Researcher: The site on this Stc1 domain-containing protein from Bacillus mixes acidic side chains and exposed backbone with a hydrophobic strand and an arginine-bearing helix. How does one antibody Fv satisfy such different chemistries?

The target is: MKNKKQCSYCKKVKNLDDFHNHARTPDGKQTRCKPCNVASKTTNKLTPIIQIEVNGEIIDHRECKDCGDTLPLGSFYSNGRDGFRPRCKMCYNAREERTKAMRQALTSEK

The starting Fv is: VH: QVQLVQSGAEVKKPGASVKVSCKASGYDSTDRFMHWVRQAPGQGLEWMGYIDIDDSLTKYNEKFRGKATMTSDTSASTAYMELSSLRSDDTAVYYCARRGRGERALSYWGQGTTVTVSS VL: DIVMTQSPSTLSASVGDRVTITCKASQDIQKFLAWYQQKPGKAPKLLISDASKLQSGVPSRFSGSGSGTEFTLTISSLQPDDFATYFCQQYLISPRTFGQGTKLEIK

The two are predicted to dock like this:
Amino acid sequence: MKNKKQCSYCKKVKNLDDFHNHARTPDGKQTRCKPCNVASKTTNKLTPIIQIEVNGEIIDHRECKDCGDTLPLGSFYSNGRDGFRPRCKMCYNAREERTKAMRQALTSEK
Amino acid sequence: QVQLVQSGAEVKKPGASVKVSCKASGYDSTDRFMHWVRQAPGQGLEWMGYIDIDDSLTKYNEKFRGKATMTSDTSASTAYMELSSLRSDDTAVYYCARRGRGERALSYWGQGTTVTVSS
Amino acid sequence: DIVMTQSPSTLSASVGDRVTITCKASQDIQKFLAWYQQKPGKAPKLLISDASKLQSGVPSRFSGSGSGTEFTLTISSLQPDDFATYFCQQYLISPRTFGQGTKLEIK
Repeated sequence: MKNKKQCSYCKKVKNLDDFHNHARTPDGKQTRCKPCNVASKTTNKLTPIIQIEVNGEIIDHRECKDCGDTLPLGSFYSNGRDGFRPRCKMCYNAREERTKAMRQALTSEK
Repeated sequence: QVQLVQSGAEVKKPGASVKVSCKASGYDSTDRFMHWVRQAPGQGLEWMGYIDIDDSLTKYNEKFRGKATMTSDTSASTAYMELSSLRSDDTAVYYCARRGRGERALSYWGQGTTVTVSS
Repeated sequence: DIVMTQSPSTLSASVGDRVTITCKASQDIQKFLAWYQQKPGKAPKLLISDASKLQSGVPSRFSGSGSGTEFTLTISSLQPDDFATYFCQQYLISPRTFGQGTKLEIK
């Protein structure tokens, strides 16, 4: 148990050797296991914009990289440039709330 | 090897509720979304929606909003679907299903849970 | 909602026959169509995704084609194991919708 930790991505408990080193974390290890660290890099690639007719109007859409739904670009947060975030607003917000809750749980269970 | 194992068949009276479970094992950690699909006797398949097992984020087919309530237990890798105010036309087989890696289609299916609503 | 219409609803055929099942979408769904096989008392099995991508473990006698609004599933030489009901599904626009099914029966 003490030589193991839970991967933040897949939620499986793995040996510390299954995590890359990271100098800025409390245990000196990445929060994602080695396979999930690779998977998260490939999932950052944006899906193509496609055009779909909605009520007689052509609207740009994109597949959300989390839920896989094809949604209008207005369903994605801007990245502060000409682009949009890869996760839809629903998935983005849920992921941010989970990260916040996980941080609070870890600091509270000392 | 992904497996989805559902709870057993249920027989209910009109007005009751039922909660169907779907436990996932061996699944790829990159897809957390459990879909639900209904099949009434002699009918085709109807997509009911999905739930993110980790975050409880849900999306419903509007046809089933108010009838179905999806929940999850992250620690048990289990999704639930509760059907309320049951009527005889809620009689159906209810499947859980998941996407495969690199797929948008539903690659993995539970064995189905038969819900029978009769007086 | 996108309506998916399959034809025929029932198809009678013999072992060794070539059969084709058609699926029409009420609007352009590009390539985002799957084919499922279902046998009585069993869950659906994914055969083909993205109109033409054959799934691992599915016999090569199965093939899919089409894009936009018209799609076909073809079985080049029927085997006894192929008598089942077949469903198409679109997954471009929520809610996902299935065709009403095509029952493939032994002649």

Modeller: All structures and binding outcomes here are predictions, with no measurements behind them. Numbering runs sequentially along each chain, not by an antibody scheme. Binder residues are marked VH or VL, and unmarked residues are the target's.

Researcher: VL I93, in CDR-L3, rests against I52. Would VL I93L count as affinity maturation?

Modeller: Yes, predicted affinity improves, making this the current lead. Leucine still meets I52. Its different branching may fit that hydrophobic spot better, though the contacts show no difference.

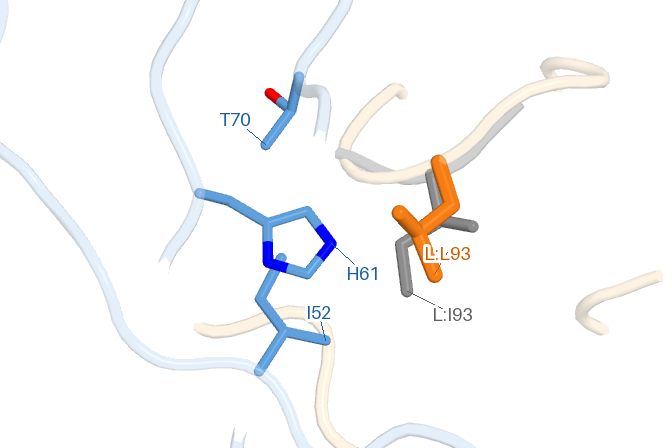
VL I93L near I52, H61 and T70, with the old side chain gray, the new one orange and target residues blue. Dashes in these pictures mark polar contacts in a single prediction; some don't hold up in repeat predictions, and the text doesn't count them.

Researcher: VH S56 in CDR-H2 has no stable contact, and VL Q30 in CDR-L1 grazes I50, Q51 and I52. Is VH S56G/VL Q30Y an improvement?

Modeller: No, it is a predicted step backward. The tyrosine lies against I50 and I52 while the glycine stays unengaged, but the pose shifts. Despite a new VH D52 salt bridge to R95, VH Y50 loses D69, VH F33 loses C67, and VH R32 nears the like-charged R87. Those costs probably outweigh the gains.

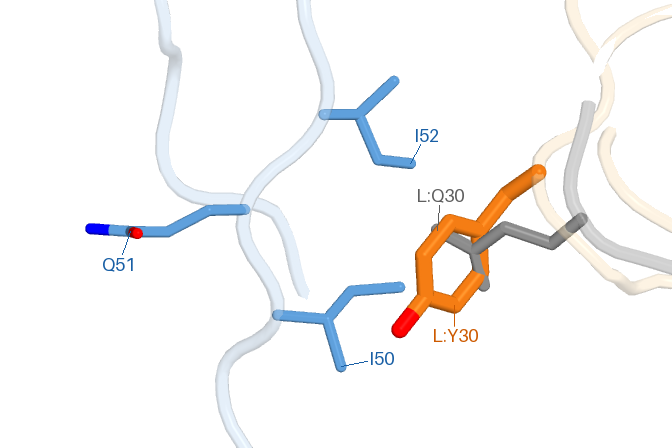
VL Q30Y with I50, Q51 and I52.

Researcher: VH Y50 in CDR-H2 contacts C67 and hydrogen-bonds to D69. VL F32 in CDR-L1 skims I50, while VL L92 in CDR-L3 covers I52 and T70, its backbone bonding to T70. What does VH Y50V/VL F32S/VL L92T do to affinity?

Modeller: It reduces predicted affinity sharply, and no reliable binding geometry emerges. Shrinking all three side chains plausibly removes too much packing surface, but none can be blamed individually.

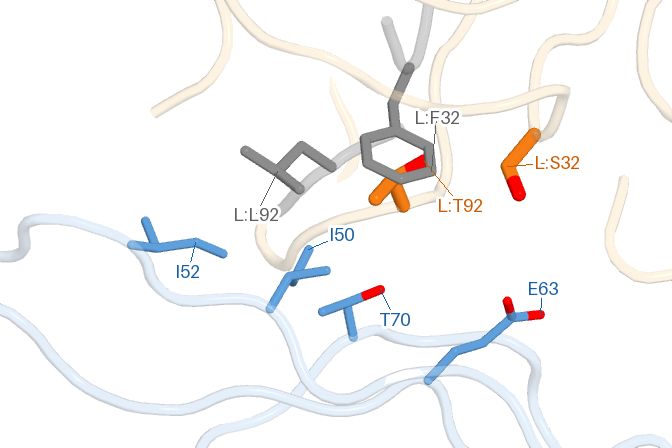
VL L92T/VL F32S with I50, I52, E63 and T70.

Researcher: Consider VL Q30Y alone, replacing the glutamine that brushes the strand from I50 to I52. Worth it?

Modeller: Probably not; binding is predicted to fall steeply. The Fv cannot be placed with confidence, so there are no contacts to explain why.

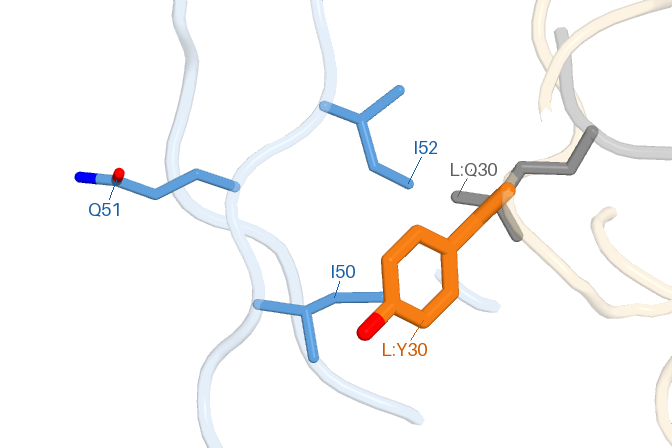
VL Q30Y beside I50, Q51 and I52.

Researcher: VH F33 in CDR-H1 sits on D66 and C67, and VH Y50 on C67 and D69. Does VH F33Y/VH Y50H strengthen or weaken the complex?

Modeller: It weakens the modelled complex greatly, leaving no trustworthy pose. An added hydroxyl on one ring and a smaller, more polar ring beside it may spoil the fit around this target loop.

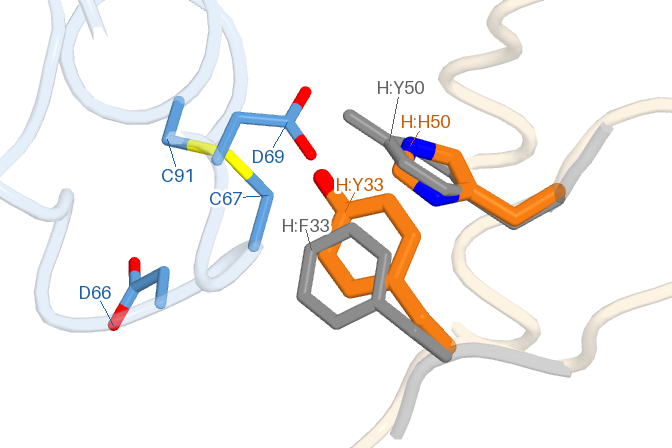
VH F33Y/VH Y50H, overlaid on the earlier pose, with D66, C67, D69 and C91.

Researcher: VH D55 in CDR-H2 touches A94 and forms a salt bridge with R98, while VL Q30 only brushes its strand. Would VH D55T/VL Q30Y mature affinity?

Modeller: Yes, it is predicted to, and it becomes the current lead. Threonine gives up the salt bridge but nestles against A94 and R98, and the tyrosine hydrogen-bonds to the Q51 backbone. Since VL Q30Y alone fares badly, VH D55T makes the difference in this background, perhaps because its methyl group suits alanine and arginine's aliphatic stem.

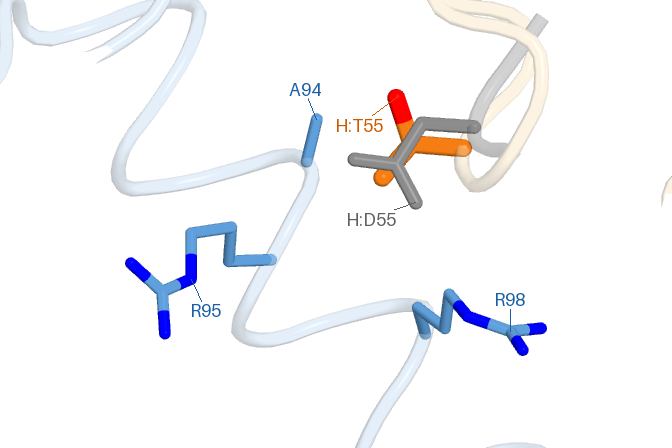
VH D55T with A94, R95 and R98.

Researcher: Neither VH R101 in CDR-H3 nor VL S52 in CDR-L2 holds a lasting contact. Does VH R101G/VL S52T improve on the current lead?

Modeller: No, the prediction is a large step backward, with a different pose. Neither new residue engages the target, so direct contacts do not explain it.

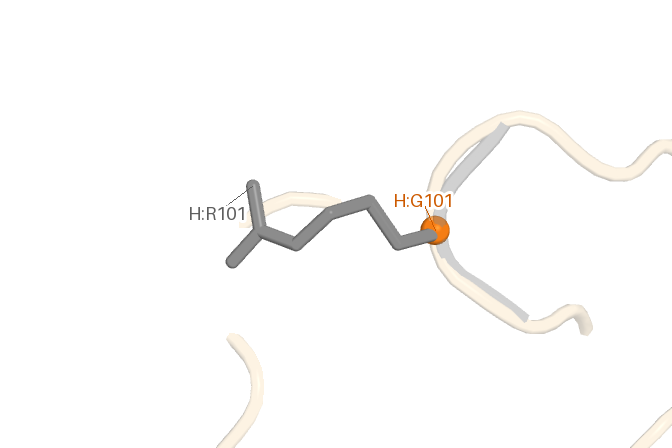
VH R101G, with no target residue close enough to draw.

Researcher: VH S29 in CDR-H1, like VH R101, lacks a steady partner. What does VH S29L/VH R101G do to affinity?

Modeller: It leaves computed affinity about the same, so the current lead stays. Both replacements remain unengaged. The glycine is tolerated here, suggesting that the previous loss depends on the combination.

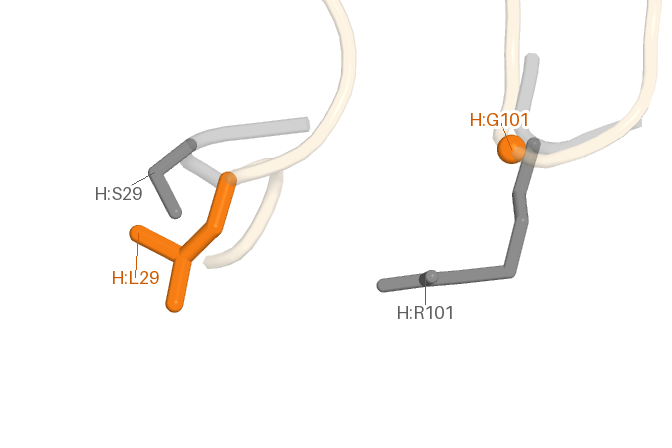
VH S29L/VH R101G, with no target residue in drawing range.

Researcher: VH R101K/VH A105P/VL S94L changes residues in CDR-H3 and CDR-L3 that have no persistent contacts. Worth it?

Modeller: Probably not; binding is expected to fall. The leucine reaches G68, the other two stay unengaged, and the Fv sits differently. Proline might reshape CDR-H3, or leucine might favor another placement; this step cannot separate them.

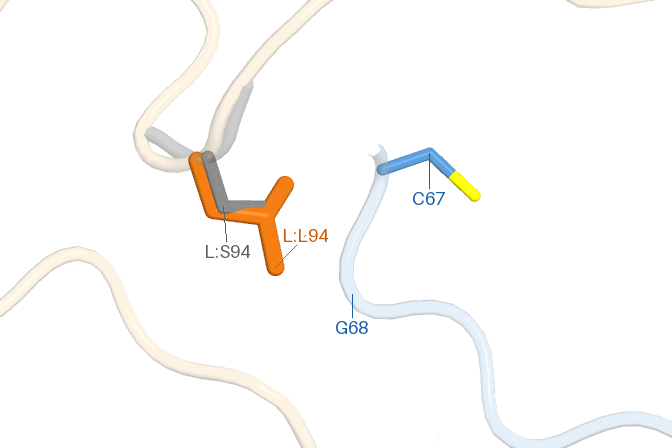
VL S94L with C67 and G68.

Researcher: VH S29, VL S52 and the CDR-H2 residue VH D52 all lack stable contacts. Does VH S29L/VH D52S/VL S52T strengthen or weaken the complex?

Modeller: It strengthens the predicted complex, and all three mutations join the current lead. None gains a steady contact, but VH Y27 now leans on K11. The effect looks indirect, perhaps through loop adjustment or less negative charge facing the acidic patch, and no single mutation can take the credit.

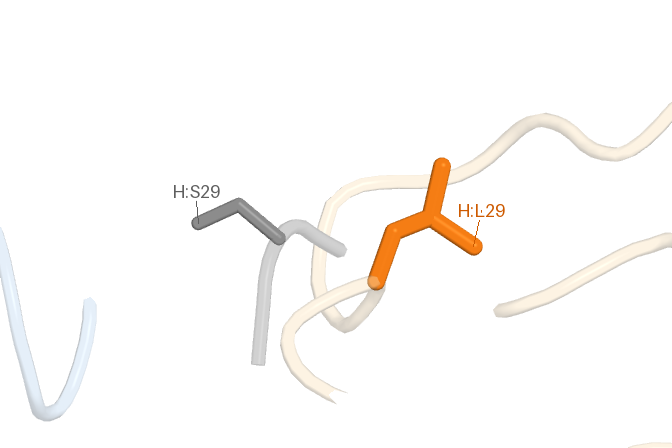
VH S29L, with no target residue near enough to show.

Researcher: VL Y30 now rests on I50 and bonds to the Q51 backbone. Would VL Y30F be affinity-maturing?

Modeller: No, predicted affinity stays flat, and tyrosine is kept. Phenylalanine retains I50 but loses the hydrogen bond, which suggests that bond adds little.

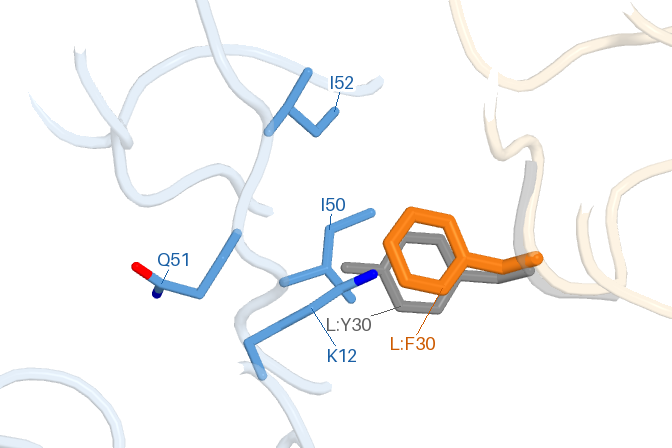
VL Y30F with K12, I50, Q51 and I52.

Researcher: VH T55 lies against A94 and R98, and VH R101 now grazes Y9 and C10. Is VH T55F/VH R101W an improvement?

Modeller: No, it is a computed setback. Phenylalanine spans A94, R95 and R98, but VH D54 loses its packing against R98 and tryptophan finds no steady partner. The phenyl ring may crowd the helix, though the tryptophan could also be responsible.

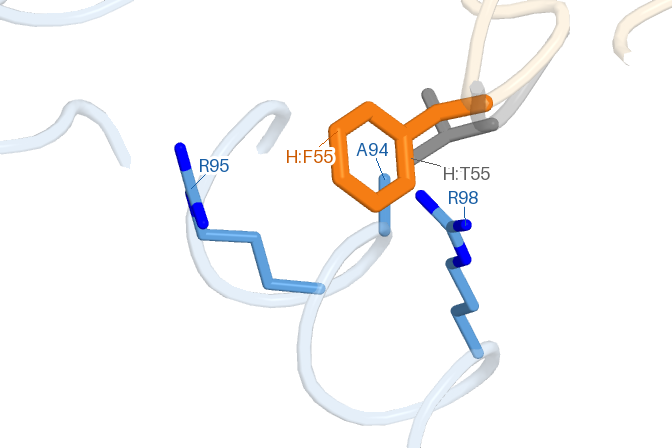
VH T55F with A94, R95 and R98.

Researcher: Back to VL Y30, with its I50 contact and Q51 backbone bond. What does VL Y30R do to affinity?

Modeller: It leaves modelled affinity essentially alone and is not adopted. Arginine still meets I50, presumably through its aliphatic stem. The Q51 bond goes, as do the contacts of VH Y27 with K11 and VL F32 with I50, so these seem dispensable here.

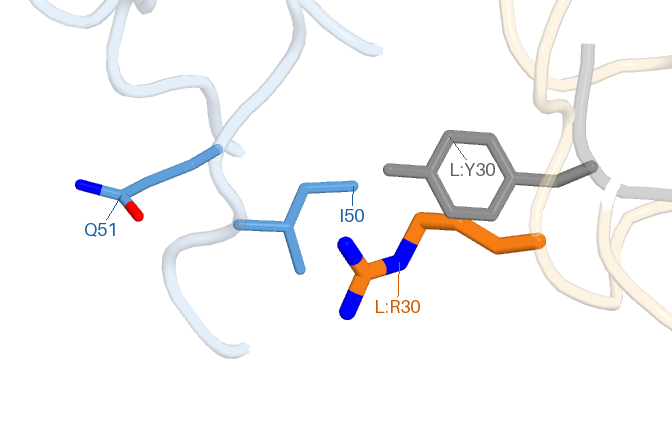
VL Y30R with I50 and Q51.

Researcher: VH R99 in CDR-H3 presses on C67 and hydrogen-bonds to the backbone of D66 and C67; VL Y30 holds I50 and Q51. Is VH R99P/VL Y30H worth it?

Modeller: Probably not; weaker binding is predicted. Histidine preserves the tyrosine's contacts, but proline loses the arginine's, and VH D31 comes against the like-charged D66. Proline cannot donate hydrogen bonds and is the likelier cause, though it is not isolated.

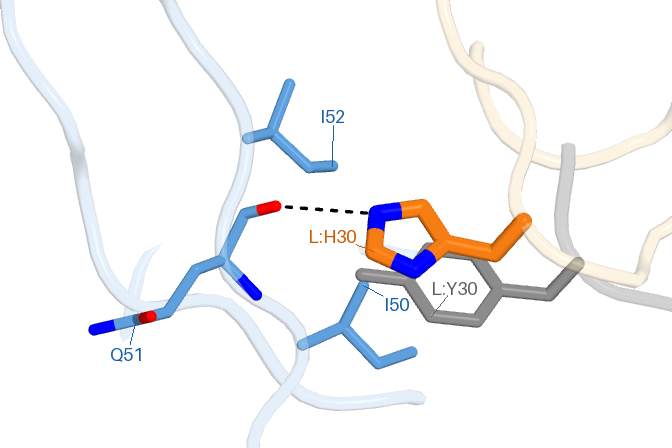
VL Y30H with I50, Q51 and I52.

Researcher: VH R104 in CDR-H3 forms a salt bridge with E63 and hydrogen bonds with T70 and the G68 backbone. VH R99 holds D66 and C67, and VL S94 skims D69. Does VH R99P/VH R104K/VL S94L strengthen or weaken the complex?

Modeller: It is predicted to weaken it. Lysine keeps the hydrogen bonds but not the salt bridge, proline disengages, and leucine meets D69. VH D31 gains a salt bridge to R95 but again nears D66. Losing both arginines' polar groups probably costs more than the new contacts return.

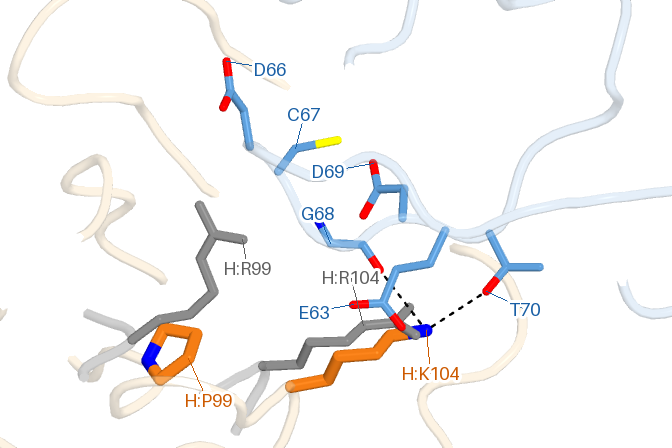
VH R104K/VH R99P with E63, D66, C67, G68, D69 and T70.

Researcher: VH Y50 lies across C67 and D69, hydrogen-bonding to the latter. Would VH Y50R mature affinity?

Modeller: No, it erodes predicted affinity. Arginine keeps C67 and forms a salt bridge with D69, but no longer packs against it. A flexible, charged side chain that is costly to desolvate seems a poor substitute for the ring.

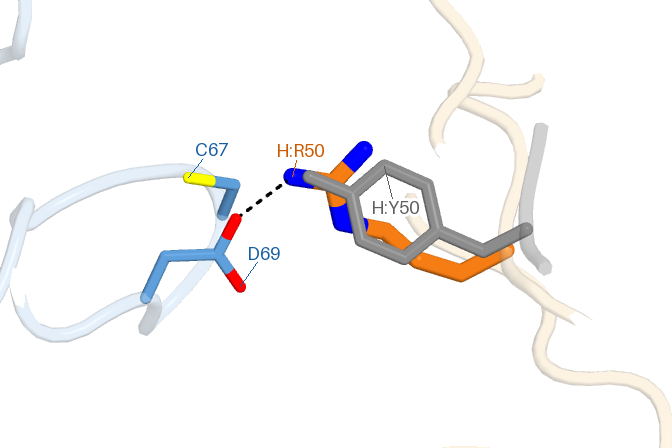
VH Y50R with C67 and D69.

Researcher: Which design comes out best?

Modeller: The one carrying VH S29L/VH D52S/VH D55T and VL Q30Y/VL S52T/VL I93L. Its predicted binding is far better than the starting design's, with moderate confidence in the interface.

Its sequence is: VH: QVQLVQSGAEVKKPGASVKVSCKASGYDLTDRFMHWVRQAPGQGLEWMGYISIDTSLTKYNEKFRGKATMTSDTSASTAYMELSSLRSDDTAVYYCARRGRGERALSYWGQGTTVTVSS VL: DIVMTQSPSTLSASVGDRVTITCKASQDIYKFLAWYQQKPGKAPKLLISDATKLQSGVPSRFSGSGSGTEFTLTISSLQPDDFATYFCQQYLLSPRTFGQGTKLEIK

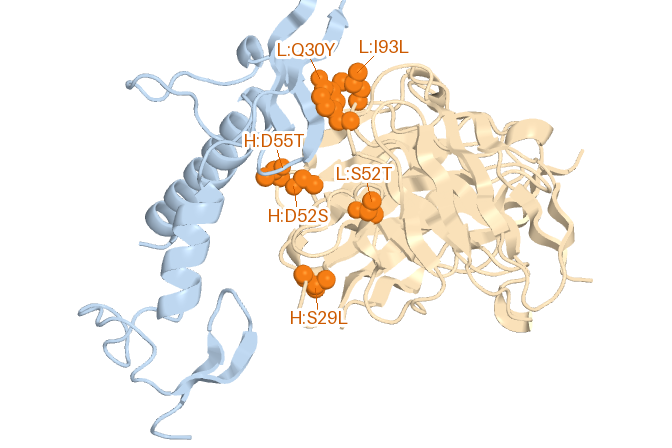
The whole final complex, with the target pale blue, the binder pale orange and side chains that differ from the start as orange spheres.

Researcher: What does this target want from a binder?

Modeller: Around the acidic stretch from E63 to T70, the predictions favor aromatic rings at VH F33 and VH Y50 and hydrogen-bond donors at VH R99 and VH R104, although only VH Y50 is changed alone. VH K59, never varied, adds a salt bridge to D69.

On the helix they favor compact VH T55, beside the unvaried VH L57, which covers M90, C91 and A94. Against I52 they favor hydrophobic VL L92 and VL L93. VL position 30 accepts tyrosine, phenylalanine or arginine against I50 in the final background, though tyrosine fares badly without VH T55.

They argue against replacing VH Y50, even with a complementary charge, and against combinations that shrink the packing residues, put proline into CDR-H3, or add large rings at VH positions 55 and 101.